Designing a minibinder for a pentapeptide repeat protein

The target is a pentapeptide repeat-containing protein from an unclassified Microcoleus.

Target sequence: MANERHLAVLKEGTAGWNAWRLESPPNCPDLRKALLHQMNLEGANLNCADLREANLFCANLAGANLAGANLVAADLRKANLAGANLAGANLLSVDLREANLAGANLVAANLRIAYLRGSDMQGADLRTANLLGVDMAKVNLSGADLRGAALKTTNLLGANLQQTKLGDANPEGITPQLG

Starting binder sequence: MSELAKIFVEIFKEYIKTNKRKLAKPNDMYEGFREFIGVLFEYEISSEDINLIFDEVLEFYESQ

All the structures and binding outcomes here are computed predictions, and none has been measured.

Mutant 1. As a variant of the starting design, our first template, R34D+I37G+D55A+E62R is predicted to be a far weaker binder. In the template, binder Arg34 lies against target Ile113 and Tyr115 and hydrogen-bonds to the latter, while Ile37 rests on target Leu92. Binder Asp55 and Glu62 form salt bridges with target Arg112 and Lys152. The mutant reverses two charges, removes a third and strips away a hydrophobic side chain. It has no reliable placement on the target, and we cannot say which change costs most.

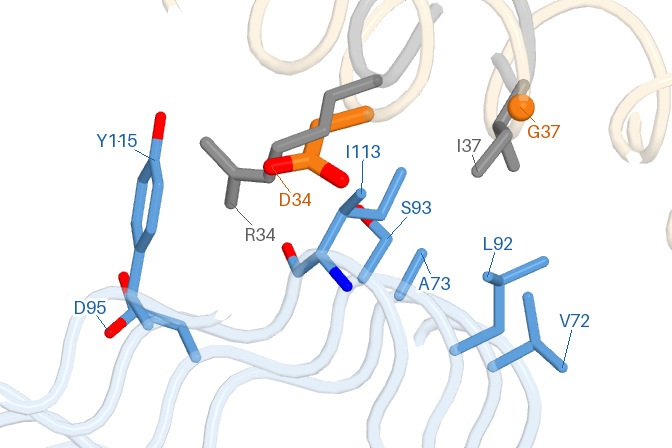
R34D and I37G overlaid on the template's pose near target Leu92, Ile113 and Tyr115, with old side chains in gray, new ones in orange and target residues in blue. Dashes in these pictures mark polar contacts in a single prediction; the text counts only contacts that most of the models share.

Mutant 2. Looking at N27A, the predicted binding verdict is neutral. Asn27, in the binder's second helix, only grazes target Gly133 and Thr153, and alanine makes no lasting contact at all. So this amide seems to contribute little, and the template stays as it is.

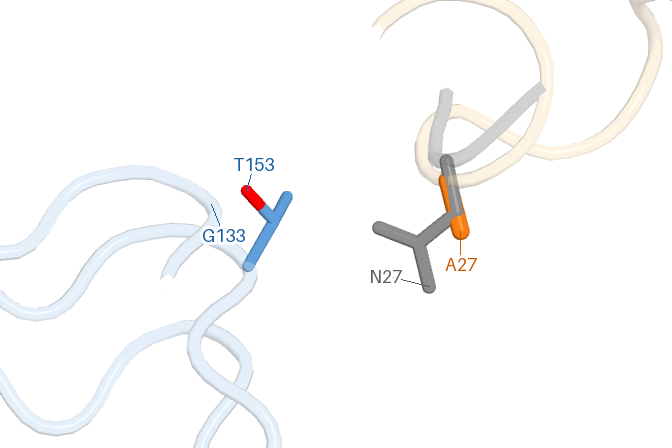
N27A beside target Gly133 and Thr153.

Mutant 3. If the binder is given E31N+R34Y+F54Y+L58I, it will likely bind the target far worse. The template's Glu31 and Arg34 both hydrogen-bond to target Tyr115. On the third helix, Phe54 sits against target Arg112, Ile113 and Leu132, and Leu58 also meets Leu132. The mutant finds no convincing pose. Disturbing both helices at once may be too much, but no single change can take the blame.

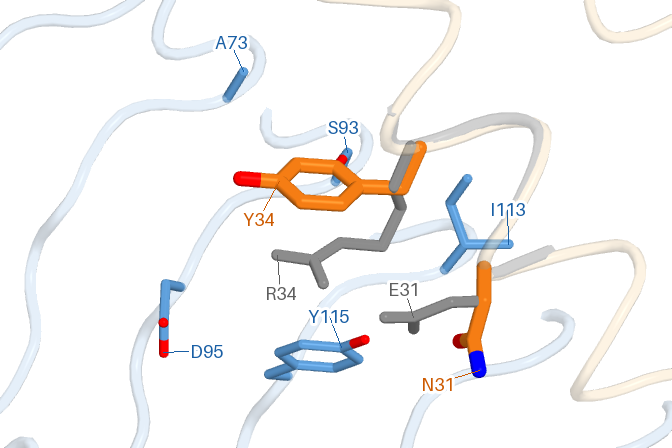
R34Y and E31N overlaid on the template's pose, near target Ile113 and Tyr115.

Mutant 4. As a variant of the template, Y30D is expected to be a far weaker binder. Tyr30, on the binder's second helix, covers target Ile113, Leu132 and Gly133 and hydrogen-bonds to Thr153. With aspartate there, the binder no longer docks in any dependable way. A short, charged side chain presumably cannot stand in for a broad ring on this largely nonpolar patch.

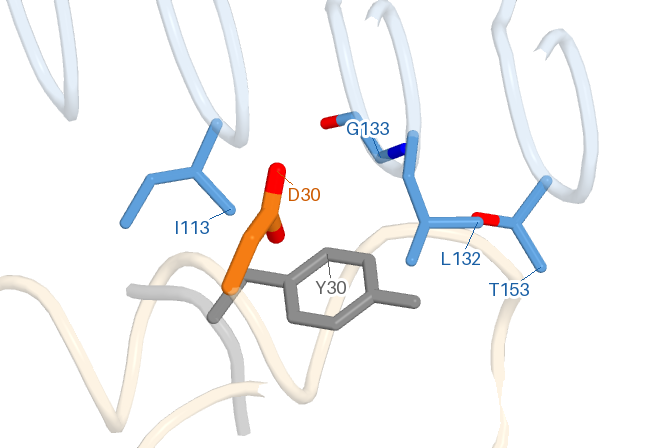
Y30D with target Ile113, Leu132, Gly133 and Thr153.

Mutant 5. Looking at N27D+Y30N+E31D+N51K, the predicted binding verdict is strongly unfavorable. Again there is no trustworthy pose. Besides altering the marginal Asn27, the mutant gives up the Tyr30 ring, shortens the acid that reaches target Tyr115, and replaces Asn51, which hydrogen-bonds to target Asn110. Losing the tyrosine might be enough, given the previous mutant, but these changes are not tested separately.

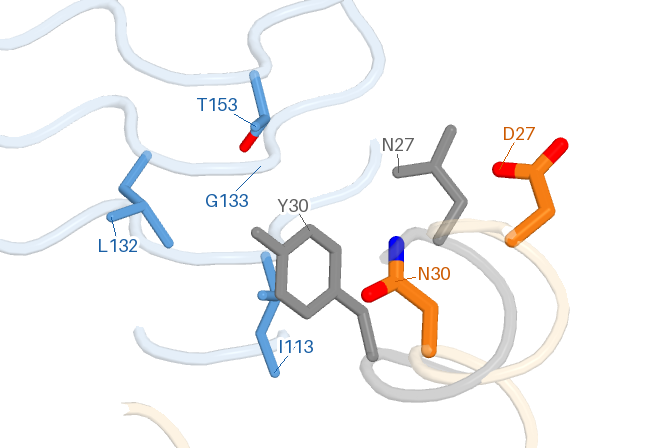
Y30N and N27D overlaid on the template's pose, near target Ile113, Leu132, Gly133 and Thr153.

Mutant 6. If the binder is given V9T+N51D+I53M+F54L, it will likely bind the target better. Positions 9 and 53 make no steady contact with the target before or after. On the third helix, Asp51 keeps the hydrogen bond to target Asn110 and adds a salt bridge with Arg112, while Leu54 stays against Arg112 and Ile113 but no longer reaches Leu132. The new charge pair is a plausible contributor, though this mutant alone cannot assign credit. All four changes go into the new template.

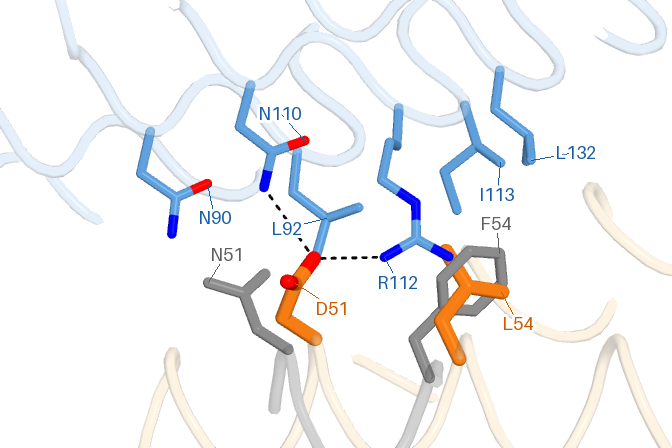
F54L and N51D among target Asn90, Leu92, Asn110, Arg112, Ile113 and Leu132.

Mutant 7. As a variant of this new template, L54M is predicted to be a weaker binder. Methionine touches the same target residues as leucine, Arg112 and Ile113, so the contacts do not explain the drop. Perhaps the compact, branched leucine fits the space better than a long, flexible chain. We keep Leu54.

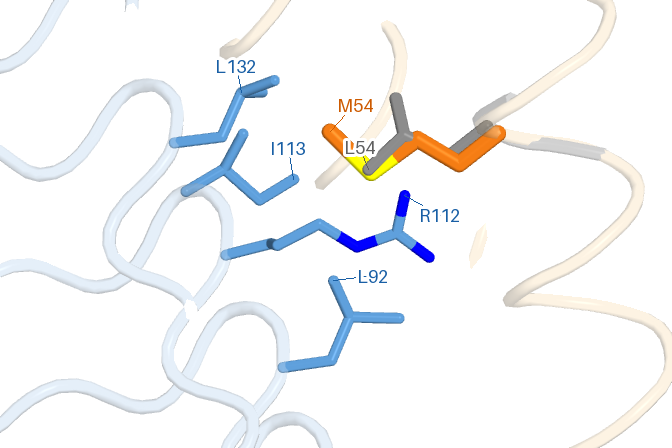
L54M near target Leu92, Arg112, Ile113 and Leu132.

Mutant 8. Looking at L54F, the predicted binding verdict is unfavorable. Restoring the original phenylalanine recovers the contact with target Leu132, and binder Asp51 even gains a hydrogen bond to target Asn90. So more contacts need not mean a better design. This reversal isolates one change from mutant 6 and shows that leucine is favored in this setting, possibly for its shape. Leu54 stays.

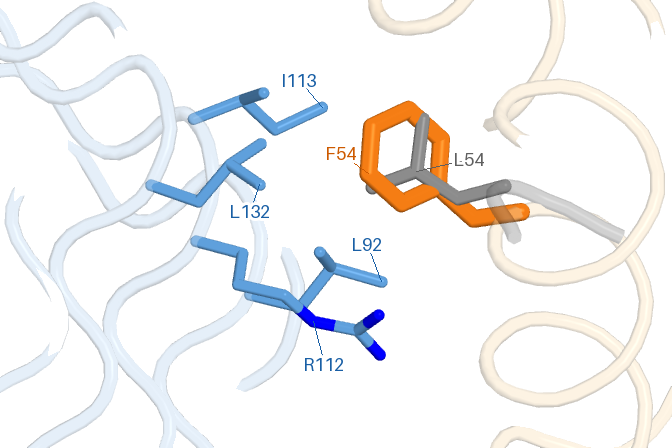
L54F near target Leu92, Arg112, Ile113 and Leu132.

Mutant 9. If the binder is given K25R, it will likely bind the target no differently. Position 25 lies in a binder loop, where neither lysine nor arginine holds on to the target. Exchanging one positive side chain for another here has little to act on, and the template is unchanged.

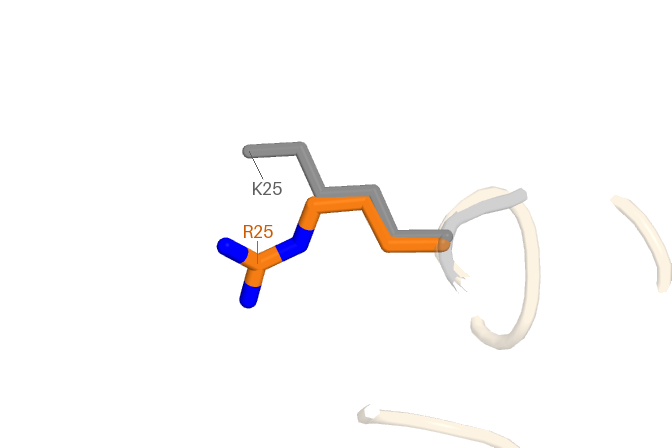
K25R, with no target residue close enough to be drawn.

Mutant 10. As a variant of the template, L58V is expected to be an equally effective binder. Valine on the third helix still reaches target Leu132, as leucine does, and binder Pro26 picks up a contact with target Thr153. Either aliphatic side chain appears to serve here. With no clear gain, we keep Leu58.

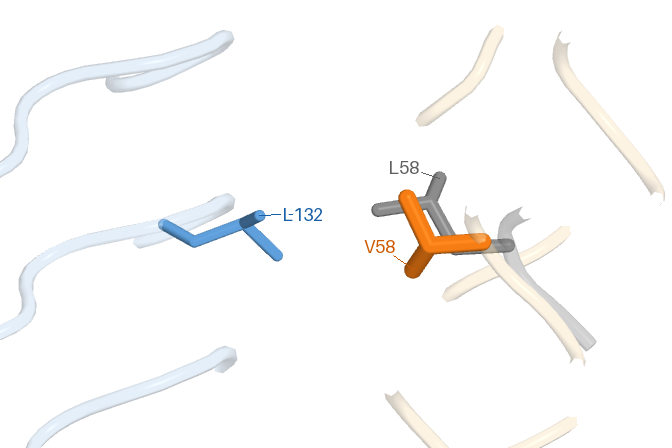
L58V beside target Leu132.

Mutant 11. Looking at E31R, the predicted binding verdict is neutral. Glu31 on the binder's second helix hydrogen-bonds to target Tyr115, whereas arginine only brushes that residue. We lose the bond and reverse the charge at no evident cost, which suggests that this interaction is dispensable. The template retains Glu31.

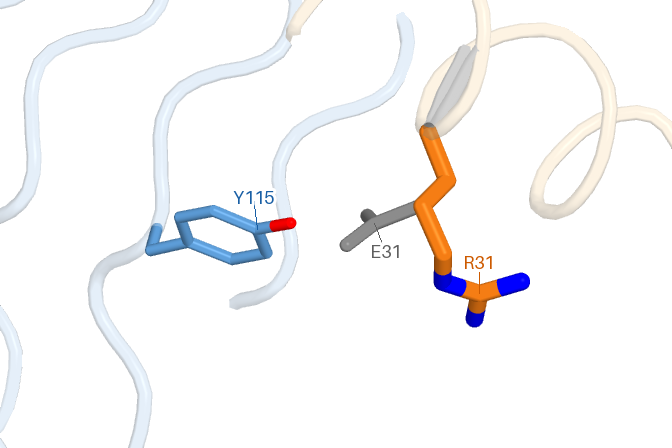
E31R beside target Tyr115.

Mutant 12. If the binder is given D51Y, it will likely bind the target far worse. Asp51 engages target Asn110 through a hydrogen bond and Arg112 through a salt bridge, and with tyrosine no credible complex emerges. The earlier designs dock with neutral asparagine here, so lost charge is probably only part of the story. The ring may simply be too bulky for this polar site.

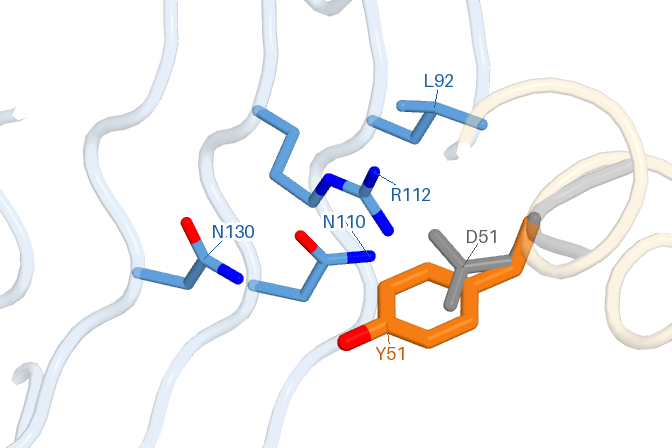
D51Y among target Leu92, Asn110, Arg112 and Asn130.

Mutant 13. As a variant of the template, F8E is predicted to be a stronger binder. Position 8 is in the binder's first helix, and neither phenylalanine nor glutamate is in steady touch with the target, so the contacts offer no explanation. An indirect effect on the binder's fold or overall charge is possible, but that is conjecture. Glu8 joins the template.

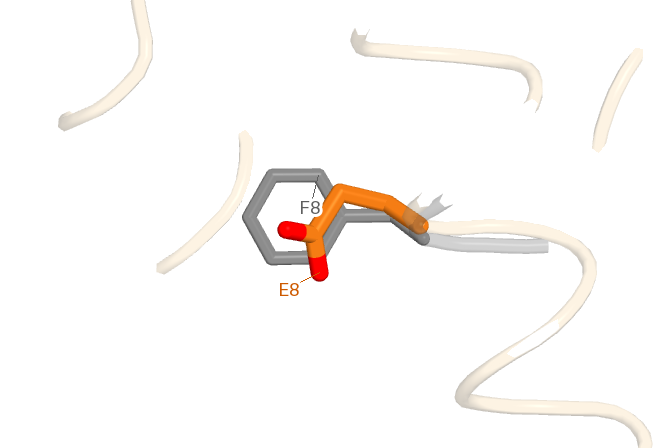
F8E, with no target residue close enough to be drawn.

Mutant 14. Looking at F41L, the predicted binding verdict is favorable. Phe41 on the second helix lies against target Arg52, Glu53 and Val72, and leucine keeps only Glu53. Elsewhere, however, binder Glu42 gains a salt bridge with target Lys33, and binder Ile50 comes to rest on target Leu92. The smaller side chain may let the helices settle into a better fit. We carry Leu41 forward.

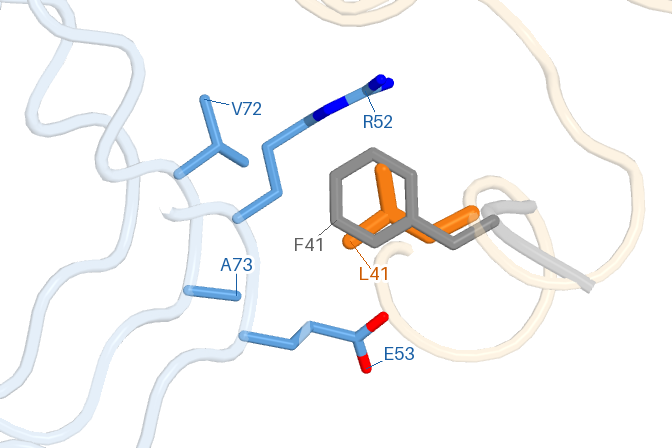
F41L near target Arg52, Glu53, Val72 and Ala73.

Mutant 15. If the binder is given Y30R, it will likely bind the target far worse. Arginine keeps the contact with target Ile113 but loses Leu132, Gly133 and Thr153, including the hydrogen bond. The damage spreads, as binder Arg34 loses a hydrogen bond to the backbone of target Gly133 and Leu58 parts from Leu132. With either charge now faring badly here, we can infer that the tyrosine ring anchors this end of the interface. Tyr30 stays.

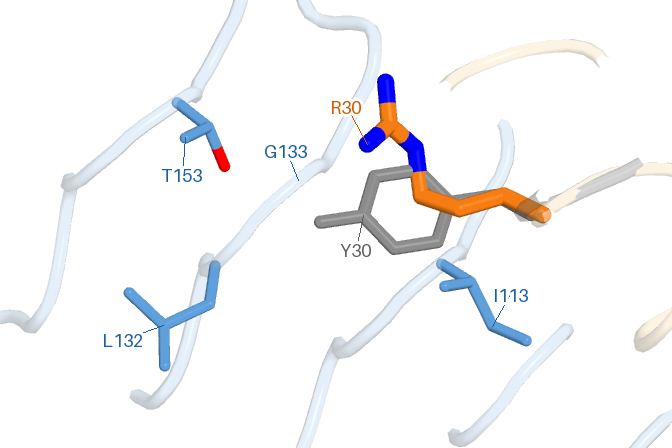
Y30R with target Ile113, Leu132, Gly133 and Thr153.

Mutant 16. As a variant of the template, S47Y is expected to be a far weaker binder. Ser47 on the binder's third helix hydrogen-bonds to target Asn70. Tyrosine presses against Asn70 and Val72 instead, and the bond disappears. The added nonpolar contact apparently does not make up for it, and the site may have room only for something small. We keep Ser47.

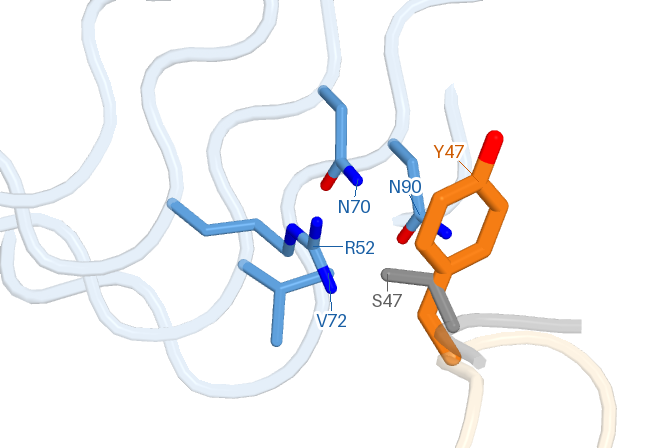
S47Y among target Arg52, Asn70, Val72 and Asn90.

The best design overall is therefore mutant 14, which carries F8E+V9T+F41L+N51D+I53M+F54L. It is predicted to bind far better than the starting design, and its interface is modelled with confidence.

Final binder sequence: MSELAKIETEIFKEYIKTNKRKLAKPNDMYEGFREFIGVLLEYEISSEDIDLMLDEVLEFYESQ

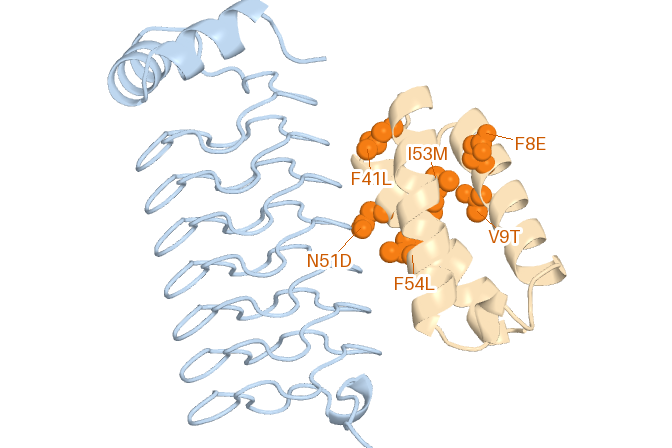
The whole final complex, with the target in pale blue, the binder in pale orange and the side chains that differ from the start as orange spheres.

So what does this target want from a binder? The predictions favor the second and third helices lying across its loops, with nonpolar side chains covering target Leu92, Ile113 and Leu132. Binder position 30 calls for tyrosine, whose ring covers the patch around Ile113 and Leu132 while its side chain also bonds to Thr153. Leucine is preferred to methionine or phenylalanine at 54, and to phenylalanine at 41. Ile37 and Ile50 meet target Leu92, and either leucine or valine serves at 58.

Around that core, the predictions favor small polar side chains: serine at 47 for target Asn70, and aspartate at 51 for Asn110 and Arg112. Binder Asp55, Glu62 and Glu42 pair with target Arg112, Lys152 and Lys33, and Arg34 bonds to the backbone of target Ile113 and Gly133, though none of these four is tested alone. Binder positions 25, 27 and 31 tolerate the single changes tried, and glutamate is favored at 8 for reasons that remain unclear.

The predictions argue against a charged side chain at 30, against a bulky ring at 47 or 51, and against assuming that a larger side chain is better because it touches more of the target.